# Mutating a nanobody against a DUF1871 protein

The target was a DUF1871 domain-containing protein from Bacteroidota.

Target sequence: MTFSEKKIYDAIDLILWEDWDPIGINDNENIRDEYQGYTPLIFRLKMQGADEVKISKYLFELAWENMGMTSDMEHCRFVAHKIFEI

Starting nanobody, numbered sequentially rather than by an antibody scheme: EVQLVESGGGLVKPGGSLRLSCAASGFTLSDYPMAWFRQAPGKEREFVSAILKNGNTIYADSVKGRFTISRDNAKNSLYLQMNSLRAEDTAVYYCARNTGSGRVRKTPGYDYWGQGTLVTVSS

The two are predicted to dock like this:
């Protein structure tokens, strides 16, 4: 992984914790790693050149399929935009 | 009709163990995030543990390492194994189903609750 790629990876990791947070746990640093299993999946999608629509849909699907959360699509778009702009 | 029925509460000495059960009916338990909350006399209902749809678990700091949440999909049931019990664990324990809207550690995230089962930890 190049330095540029690591920088993007770390930015995604932080966005998933700070902004995505579908289960509402980002006020407890003791469970900081809860979303880190998703970071490589979003990173791969970013590196493949996915647009905001694809990223936001994927975030919605991940929250539902893995966590049982019916995320707000407006929120998923907000998060996807931040990821896309990295 | 969605129902959650807790059982397994009782009196136990400090350092002891109890296993709580929550039988679900009217829905498939494994399709929803599920949680245990507890309420001591005069206190607000507080988060204990949750299990997500994929089986990942979350614990309050005060119980981490001592309590284990689990589920049995064939029996449509949720469990809480409580070890190394302390006086401060004395409370009514509630099983709850998350709406799916988030707030896994907060009561507004939950739309169905059981009646509760009393756990008393006393010398």
């Amino acid at each position: 992984m190049t330095f540029s790629e690591k920088k993007i990876y770390d930015a995604i990791d932080l966005i998933l914790w700070e902004d995505w947070d579908p289960i509402g746990i980002n006020d407890n640093e003791n469970i900081r790693d809860e979303y880190q299993g998703y970071t490589p999946l979003i990173f791969r999608l970013k590196m493949q050149g996915a647009d905001e629509v694809k990223i936001s849909k994927y975030l919605f699907e991940l929250a539902w399929e893995n966590m049982g959360m019916t995320s707000d699509m407006e929120h998923c778009r907000f998060v996807a935009h931040k990821i896309f702009e990295i | 009709e969605v129902q959650l029925v807790e059982s397994g509460g009782g009196l136990v000495k400090p350092g002891g163990s109890l296993r709580l059960s929550c039988a679900a009916s009217g829905f498939t338990l494994s399709d929803y995030p599920m949680a245990w909350f507890r309420q001591a006399p005069g206190k607000e209902r507080e988060f204990v543990s949750a299990i997500l749809k994929n089986g990942n678990t979350i614990y309050a700091d005060s119980v981490k390492g001592r309590f284990t949440i689990s589920r049995d999909n064939a029996k449509n049931s949720l469990y809480l194994q409580m070890n190394s019990l302390r006086a401060e664990d004395t409370a009514v324990y509630y099983c709850a189903r998350n709406t799916g809207s988030g707030r896994v550690r907060k009561t507004p995230g939950y739309d169905y609750w059981g009646q509760g089962t009393l756990v008393t930890v006393s010398s």

Nothing here was measured: the structures and binding outcomes are all predictions.

Mutant 1. Lys106Arg changed a residue in the nanobody's CDR3 loop that only grazed the target's Asp27. In the prediction, the mutation seemed to hurt binding, so the starting design remained the baseline, the best design so far. No reliable pose emerged, which left no contacts to explain why one positive side chain did worse than another.

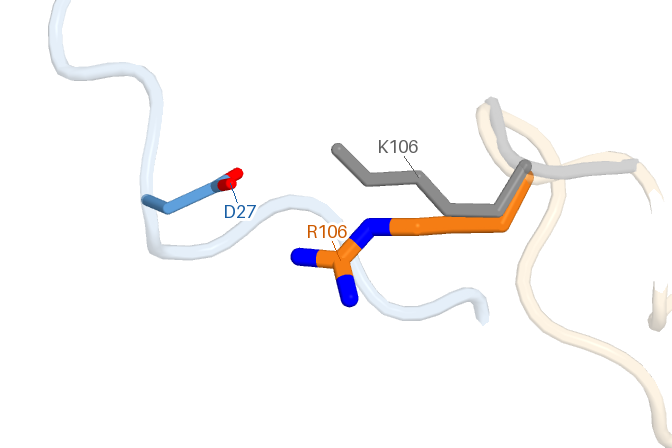
Lys106Arg overlaid on the baseline pose near target Asp27, with the old side chain in gray, the new one in orange and the target in blue. The close-ups each come from a single predicted structure, whose polar contacts are dashed; only those that persist from model to model count as bonds in the text.

Mutant 2. Val104Trp replaced a CDR3 valine that rested against the target's Ile23 and shared a backbone hydrogen bond with it. In this variant, predicted binding was far weaker than in the baseline, and the valine stayed. The mutant could not be placed on the target with confidence. With the two backbones so close, there was probably no room for tryptophan's double ring.

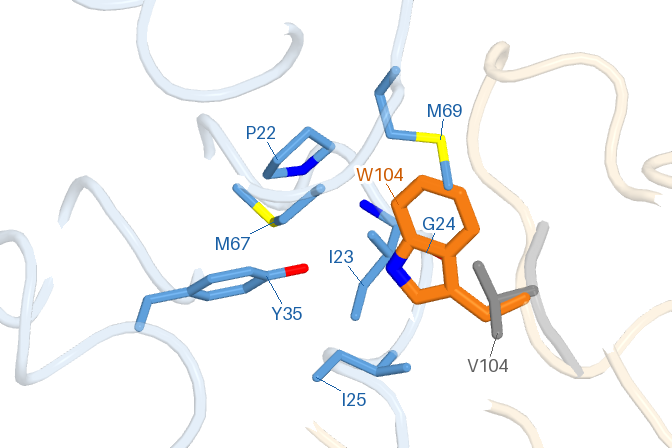
Val104Trp overlaid on the baseline pose, with target residues including Ile23, Ile25, Tyr35 and Met67.

Mutant 3. Arg105Phe changed a CDR3 arginine that lay against the target's Ile25 and formed a salt bridge with its Asp27. The prediction classed it as affinity-enhancing, and it became the baseline. The phenylalanine contacted target Ile25, Asn28 and Ile31, while the binder's Ile58 settled against target Glu34. An aromatic ring suits a patch with two isoleucines, and covering them may have outweighed the lost salt bridge in this design.

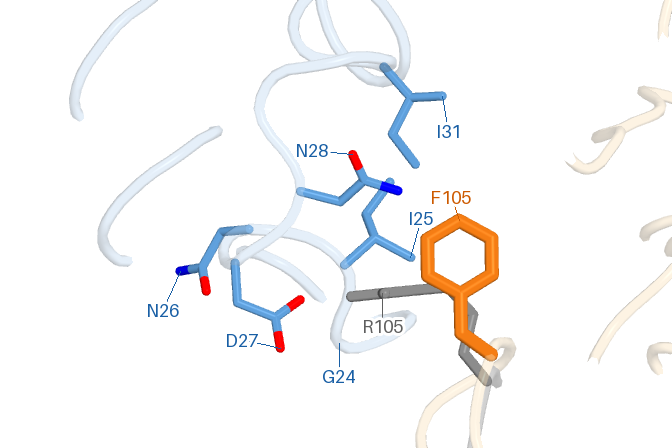
Arg105Phe among target residues including Ile25, Asp27, Asn28 and Ile31.

Mutant 4. Pro33Leu+Asn54Gly altered two loops. Pro33 in CDR1 had touched the target's Gly68 and Met69, and Asn54 in CDR2 had leaned on target Asn66 and hydrogen-bonded to its backbone. Modelled with the target, the variant was seemingly a stronger binder, and both mutations were carried forward. Leu33 reached target Ile23 and Met69, while Gly54 kept the backbone-to-backbone bond, which needs no side chain. Elsewhere, binder Lys53 met target Trp64, and the backbone of binder Gly100 gained a hydrogen bond to target Thr70. Binder Val104 shifted from target Ile23 to Ile25, and binder Asn56 lost a hydrogen bond to target Glu34. Leucine's nonpolar reach or glycine's flexibility could have helped, but neither was tested alone.

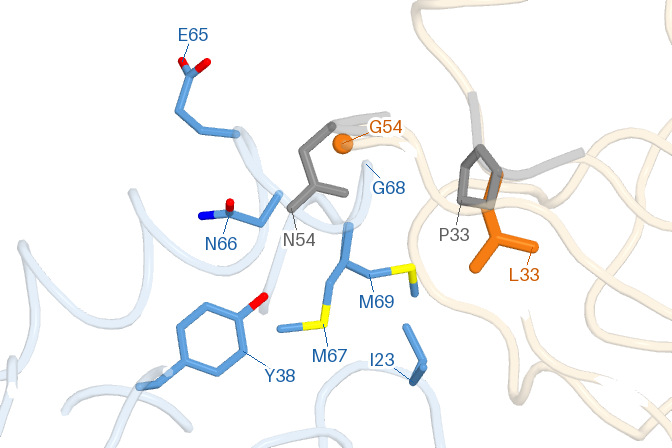
Pro33Leu+Asn54Gly with target residues including Ile23, Asn66, Gly68 and Met69.

Mutant 5. Phe105Arg put arginine back where the ring had been touching the target's Ile25, Asn28 and Ile31. The mutation seemed not to matter for predicted binding, and the baseline kept Phe105. The salt bridge to target Asp27 returned, binder Val104 moved from target Ile25 to Ile23, and binder Leu33 lost its contact with that same Ile23. Phenylalanine's earlier advantage apparently depended on its surroundings, since a charge pair now served about as well.

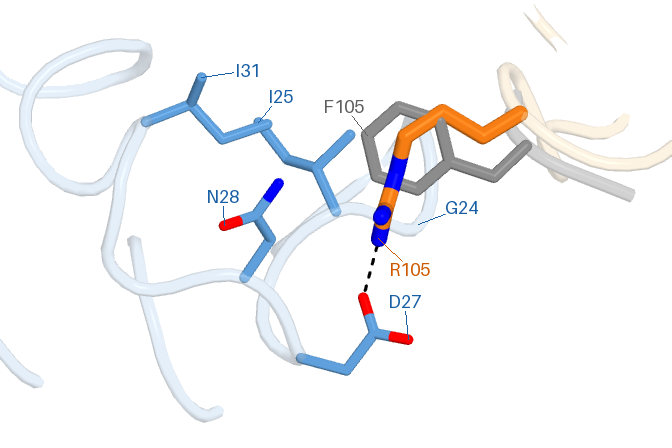
Phe105Arg beside target Ile25, Asp27, Asn28 and Ile31.

Mutant 6. Gly102Tyr added a large ring at a CDR3 position that had only brushed the target's Ile23 and Met69. Computed binding was weaker in this variant than in the baseline, so it was dropped. The tyrosine made just a glancing contact with Met69, while binder Leu33, Val104 and Phe105 came away from target Ile23, Ile25 and Asn28, respectively. The loop may need glycine's small size or backbone freedom to seat its neighbours.

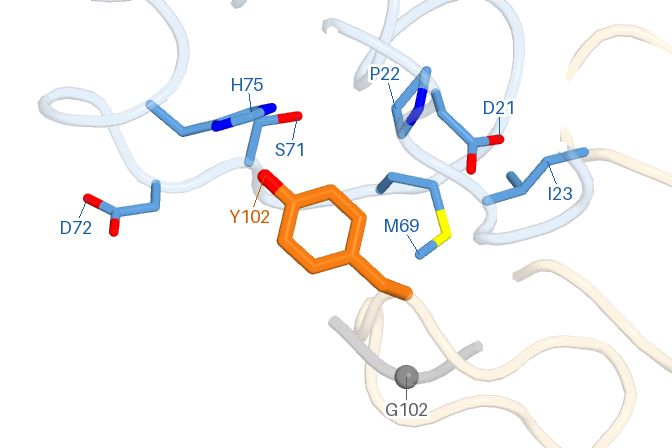
Gly102Tyr with target residues including Asp21, Ile23, Met69 and Ser71.

Mutant 7. Ser101Tyr+Arg103Asp changed two lightly engaged CDR3 residues: the serine skimmed the target's Met69, and the arginine its Ile23 and Gly24. The pair was predicted to be affinity-neutral and was not kept. Tyr101 lay against target Thr70 and Asp103 against target Gly24. Binder Val104 traded target Ile25 for Ile23, binder Leu33 let go of Ile23, and binder Gly100 lost its recently gained bond to Thr70. These gains and losses may have cancelled out.

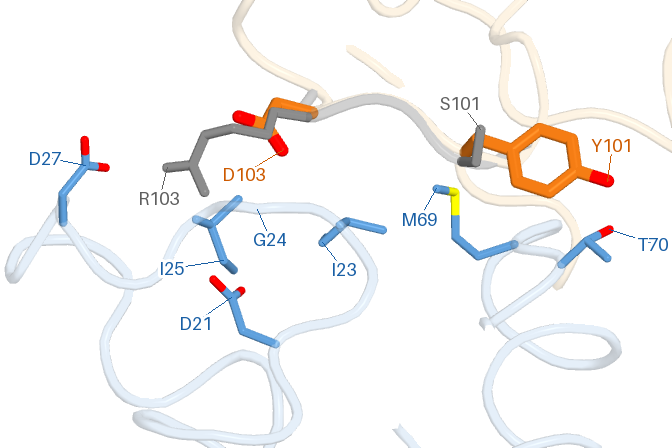
Ser101Tyr+Arg103Asp with target residues including Gly24, Asp27, Met69 and Thr70.

Mutant 8. Gly54Lys+Ile58Arg introduced two long, positive side chains into CDR2. Gly54 had bonded to the backbone of target Asn66, and Ile58 had sat loosely beside target Ile23, Ile25, Ile31 and Glu34. The modelled variant appeared to be a far weaker binder, and the baseline stood. There was no dependable pose to inspect. Placing a charge among three isoleucines could be costly, as could giving up glycine's flexibility, but the two effects could not be separated.

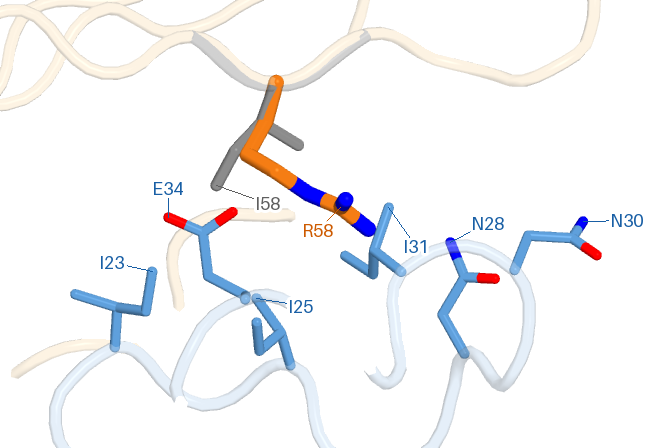
Ile58Arg overlaid on the baseline pose near target Ile23, Ile25, Ile31 and Glu34.

Mutant 9. Asn98Ile replaced a polar CDR3 residue that just reached the target's Met69. The prediction suggested that it hurt binding, and Asn98 was retained. The isoleucine did press against Met69, but binder Gly100 lost a hydrogen bond to target Thr70, and binder Lys53 went from resting on target Trp64 to bonding with its backbone. The new nonpolar contact probably did not repay these disturbances.

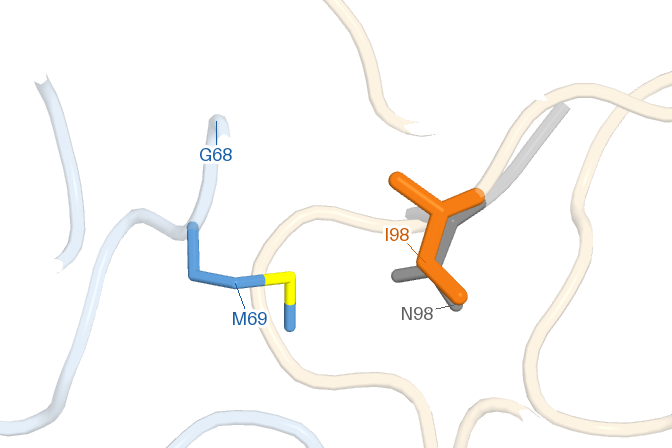
Asn98Ile beside target Gly68 and Met69.

Mutant 10. Lys53His+Ile58Gly changed two CDR2 residues. Lys53 had stretched across the target's Trp64, Met67 and Gly68 and formed a salt bridge with its Glu65, while Ile58 had lightly touched target Ile23, Ile25, Ile31 and Glu34. This variant was expected to bind far more weakly than the baseline and was discarded. Its pose was too uncertain to read. A shorter, mostly neutral histidine would struggle to keep the salt bridge, and glycine might leave a gap, so either could have been responsible.

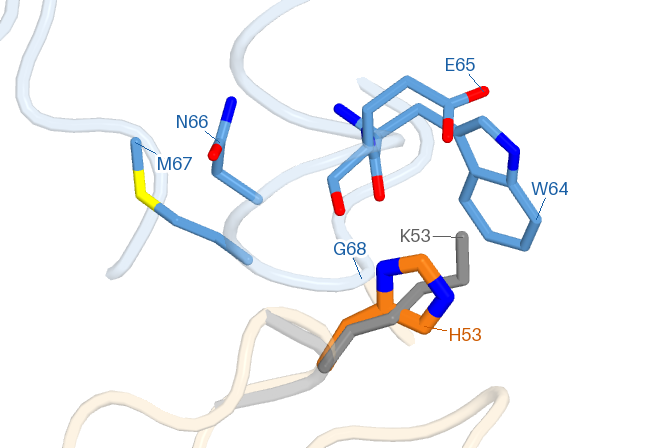
Lys53His overlaid on the baseline pose near target Trp64, Glu65, Met67 and Gly68.

Mutant 11. Lys106Asp reversed the charge of a CDR3 residue that now had no lasting contact with the target. It was predicted to be strongly affinity-enhancing and became the baseline. The aspartate made no stable contact either. Binder Val104 moved from target Ile25 to Ile23, which binder Leu33 stopped touching, but such shifts had also occurred in neutral mutants and did not explain the gain. An effect on the loop's shape or internal charge balance was one possibility.

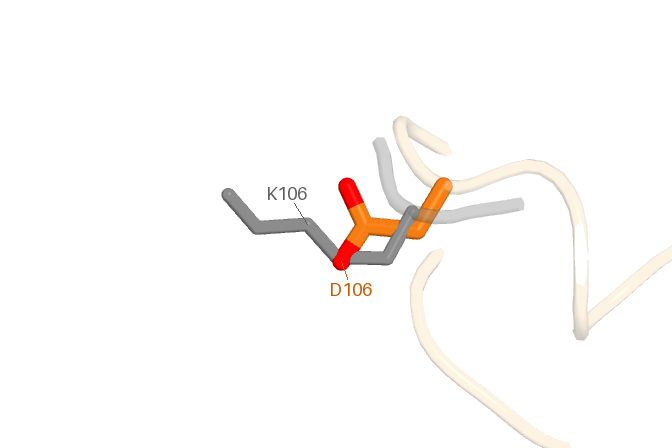
Lys106Asp, with no target residue near enough to be drawn.

Mutant 12. Asp106Pro put proline in place of that aspartate, which had no steady partner on the target. Modelled in the complex, the variant looked like a much weaker binder, so Asp106 stayed. Proline also found no partner, and binder Val104 slid from target Ile23 back to Ile25. Proline removes the charge and constrains the backbone, and either change could have acted indirectly through the loop.

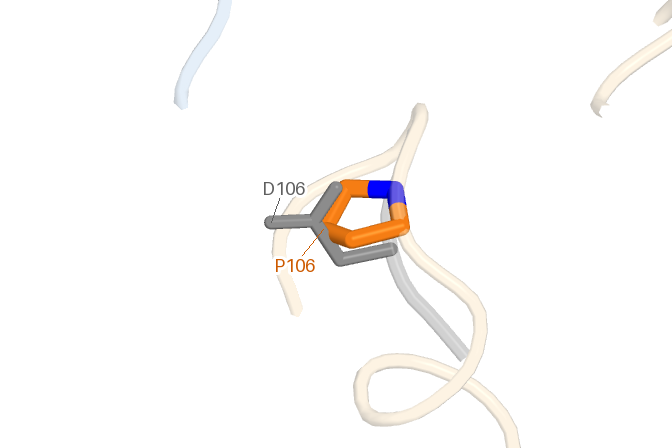
Asp106Pro, with no target residue within drawing range.

Mutant 13. Lys53Leu+Gly100Ala replaced the lysine that spanned target Trp64, Met67 and Gly68 and paired with Glu65, along with the glycine bonded to the backbone of target Thr70. Together they seemed to hurt predicted binding badly, and neither was kept. Leu53 touched Glu65, Met67 and Gly68 but lacked the salt bridge and the Trp64 contact, while Ala100 preserved the backbone bond. The missing lysine was a plausible cause, though strain from alanine's methyl group could not be excluded.

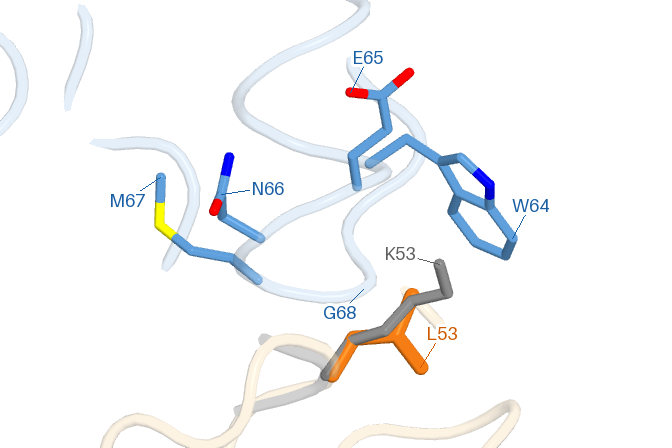
Lys53Leu beside target Trp64, Glu65, Met67 and Gly68.

Mutant 14. Asn56Ser shortened a CDR2 residue in faint contact with the target's Glu34. In this variant, computed binding was about as strong as in the baseline, which stayed unchanged. The serine formed a hydrogen bond with Glu34. Such bonds compete with water, which may be why this one brought no clear benefit.

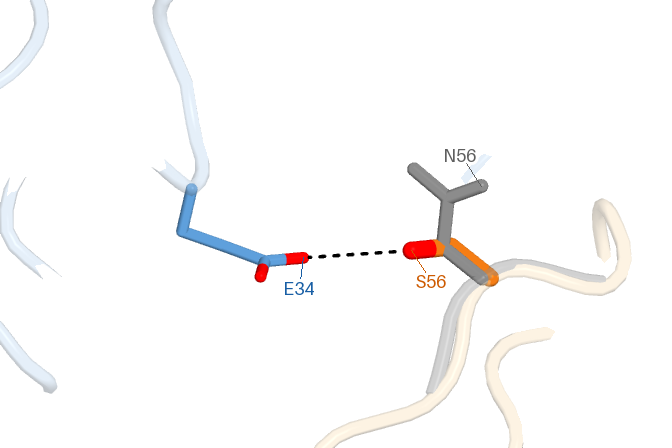
Asn56Ser beside target Glu34.

Mutant 15. Thr57Gly+Arg103Tyr changed a CDR2 threonine that grazed target Glu34 and a CDR3 arginine. In this baseline, Arg103 lay against target Gly24, hydrogen-bonded to its backbone and formed a salt bridge with target Asp27. The prediction classed the mutant as affinity-reducing, and it was set aside. Gly57 had no consistent contact, and Tyr103 kept only the packing against Gly24. Losing arginine's polar interactions probably contributed, although the glycine may have too.

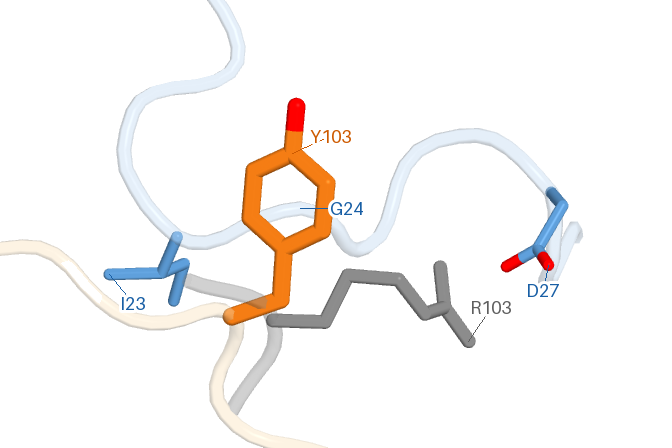
Arg103Tyr with target Ile23, Gly24 and Asp27.

Mutant 16. Leu52Phe enlarged a CDR2 residue nestled against the target's Ile23 and Met67. In the modelled complex it was seemingly a weaker binder, and the leucine remained. The ring kept both contacts and added target Glu34, but neighbouring binder Lys53 lost touch with Met67. The extra bulk may have crowded a site that leucine already filled.

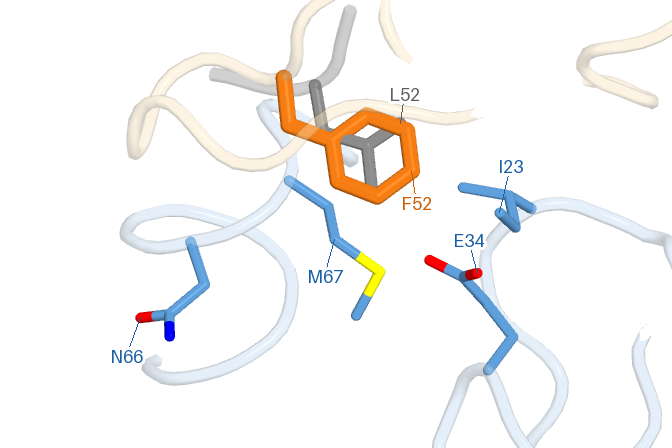
Leu52Phe among target Ile23, Glu34, Asn66 and Met67.

Mutant 17. Arg103His changed only the arginine that held the target's Gly24 and Asp27. By the prediction it appeared to hurt binding, and it was not carried forward. Histidine still rested on Gly24 but made neither the hydrogen bond nor the salt bridge, likely because it is shorter and usually uncharged.

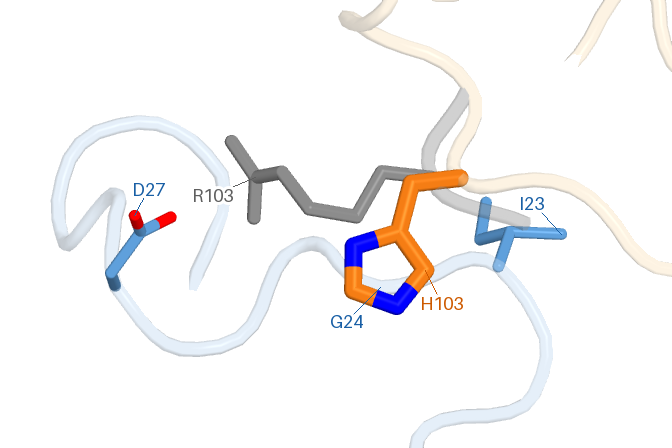
Arg103His with target Ile23, Gly24 and Asp27.

Mutant 18. Arg103Asp reversed the charge of the same arginine, the partner of target Gly24 and Asp27. Predicted binding was weaker than in the baseline, so Arg103 stayed. Aspartate retained only the Gly24 packing and could not pair with the equally negative Asp27. This mutation had been part of a neutral pair in mutant 7, perhaps because the arginine was scarcely engaged then, or because Ser101Tyr compensated.

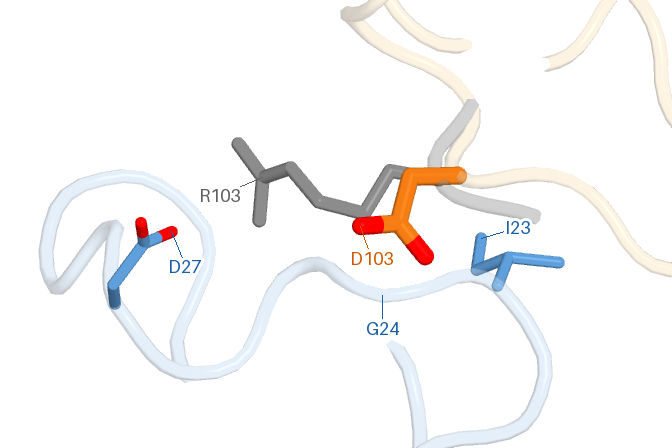
Arg103Asp with target Ile23, Gly24 and Asp27.

The best design overall was mutant 11, which carried Pro33Leu+Asn54Gly+Arg105Phe+Lys106Asp. It had a confidently modelled interface and was predicted to bind far better than the start.

Final sequence: EVQLVESGGGLVKPGGSLRLSCAASGFTLSDYLMAWFRQAPGKEREFVSAILKGGNTIYADSVKGRFTISRDNAKNSLYLQMNSLRAEDTAVYYCARNTGSGRVFDTPGYDYWGQGTLVTVSS

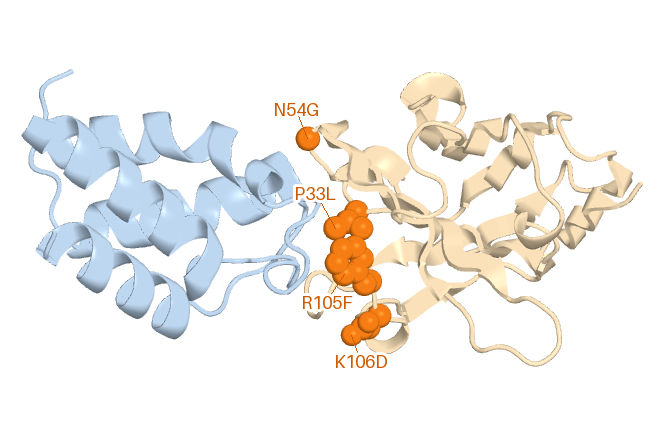
The whole final complex, with the target in pale blue, the binder in pale orange and the side chains that differ from the start as orange spheres.

The predictions favored a binder that gripped two stretches of the target, Ile23 to Glu34 and Trp64 to Thr70. In CDR2, that meant a moderately sized nonpolar Leu52 against target Ile23 and Met67, and a long, positive Lys53 across target Trp64 and Glu65. Binder Ile58 met target Glu34, framework Asp61 bonded to target Asn30, and binder Gly54 and Gly100 paired with the backbones of target Asn66 and Thr70.

Further along CDR3, they favored a small Gly102, a positive Arg103 for target Gly24 and Asp27, and a compact Val104 on target Ile23. Binder Phe105 covered target Ile25 and Ile31, though arginine matched it in one background. At binder position 106, aspartate did best of the residues tried, despite making no steady contact.

The changes to avoid in the binder, by these predictions, were large rings at 52, 102 and 104, isoleucine at 98, a positive residue or proline at 106, and the loss of Arg103 once it was paired with target Asp27. Replacing binder Lys53 or Ile58 also looked risky, although that evidence came only from double mutants.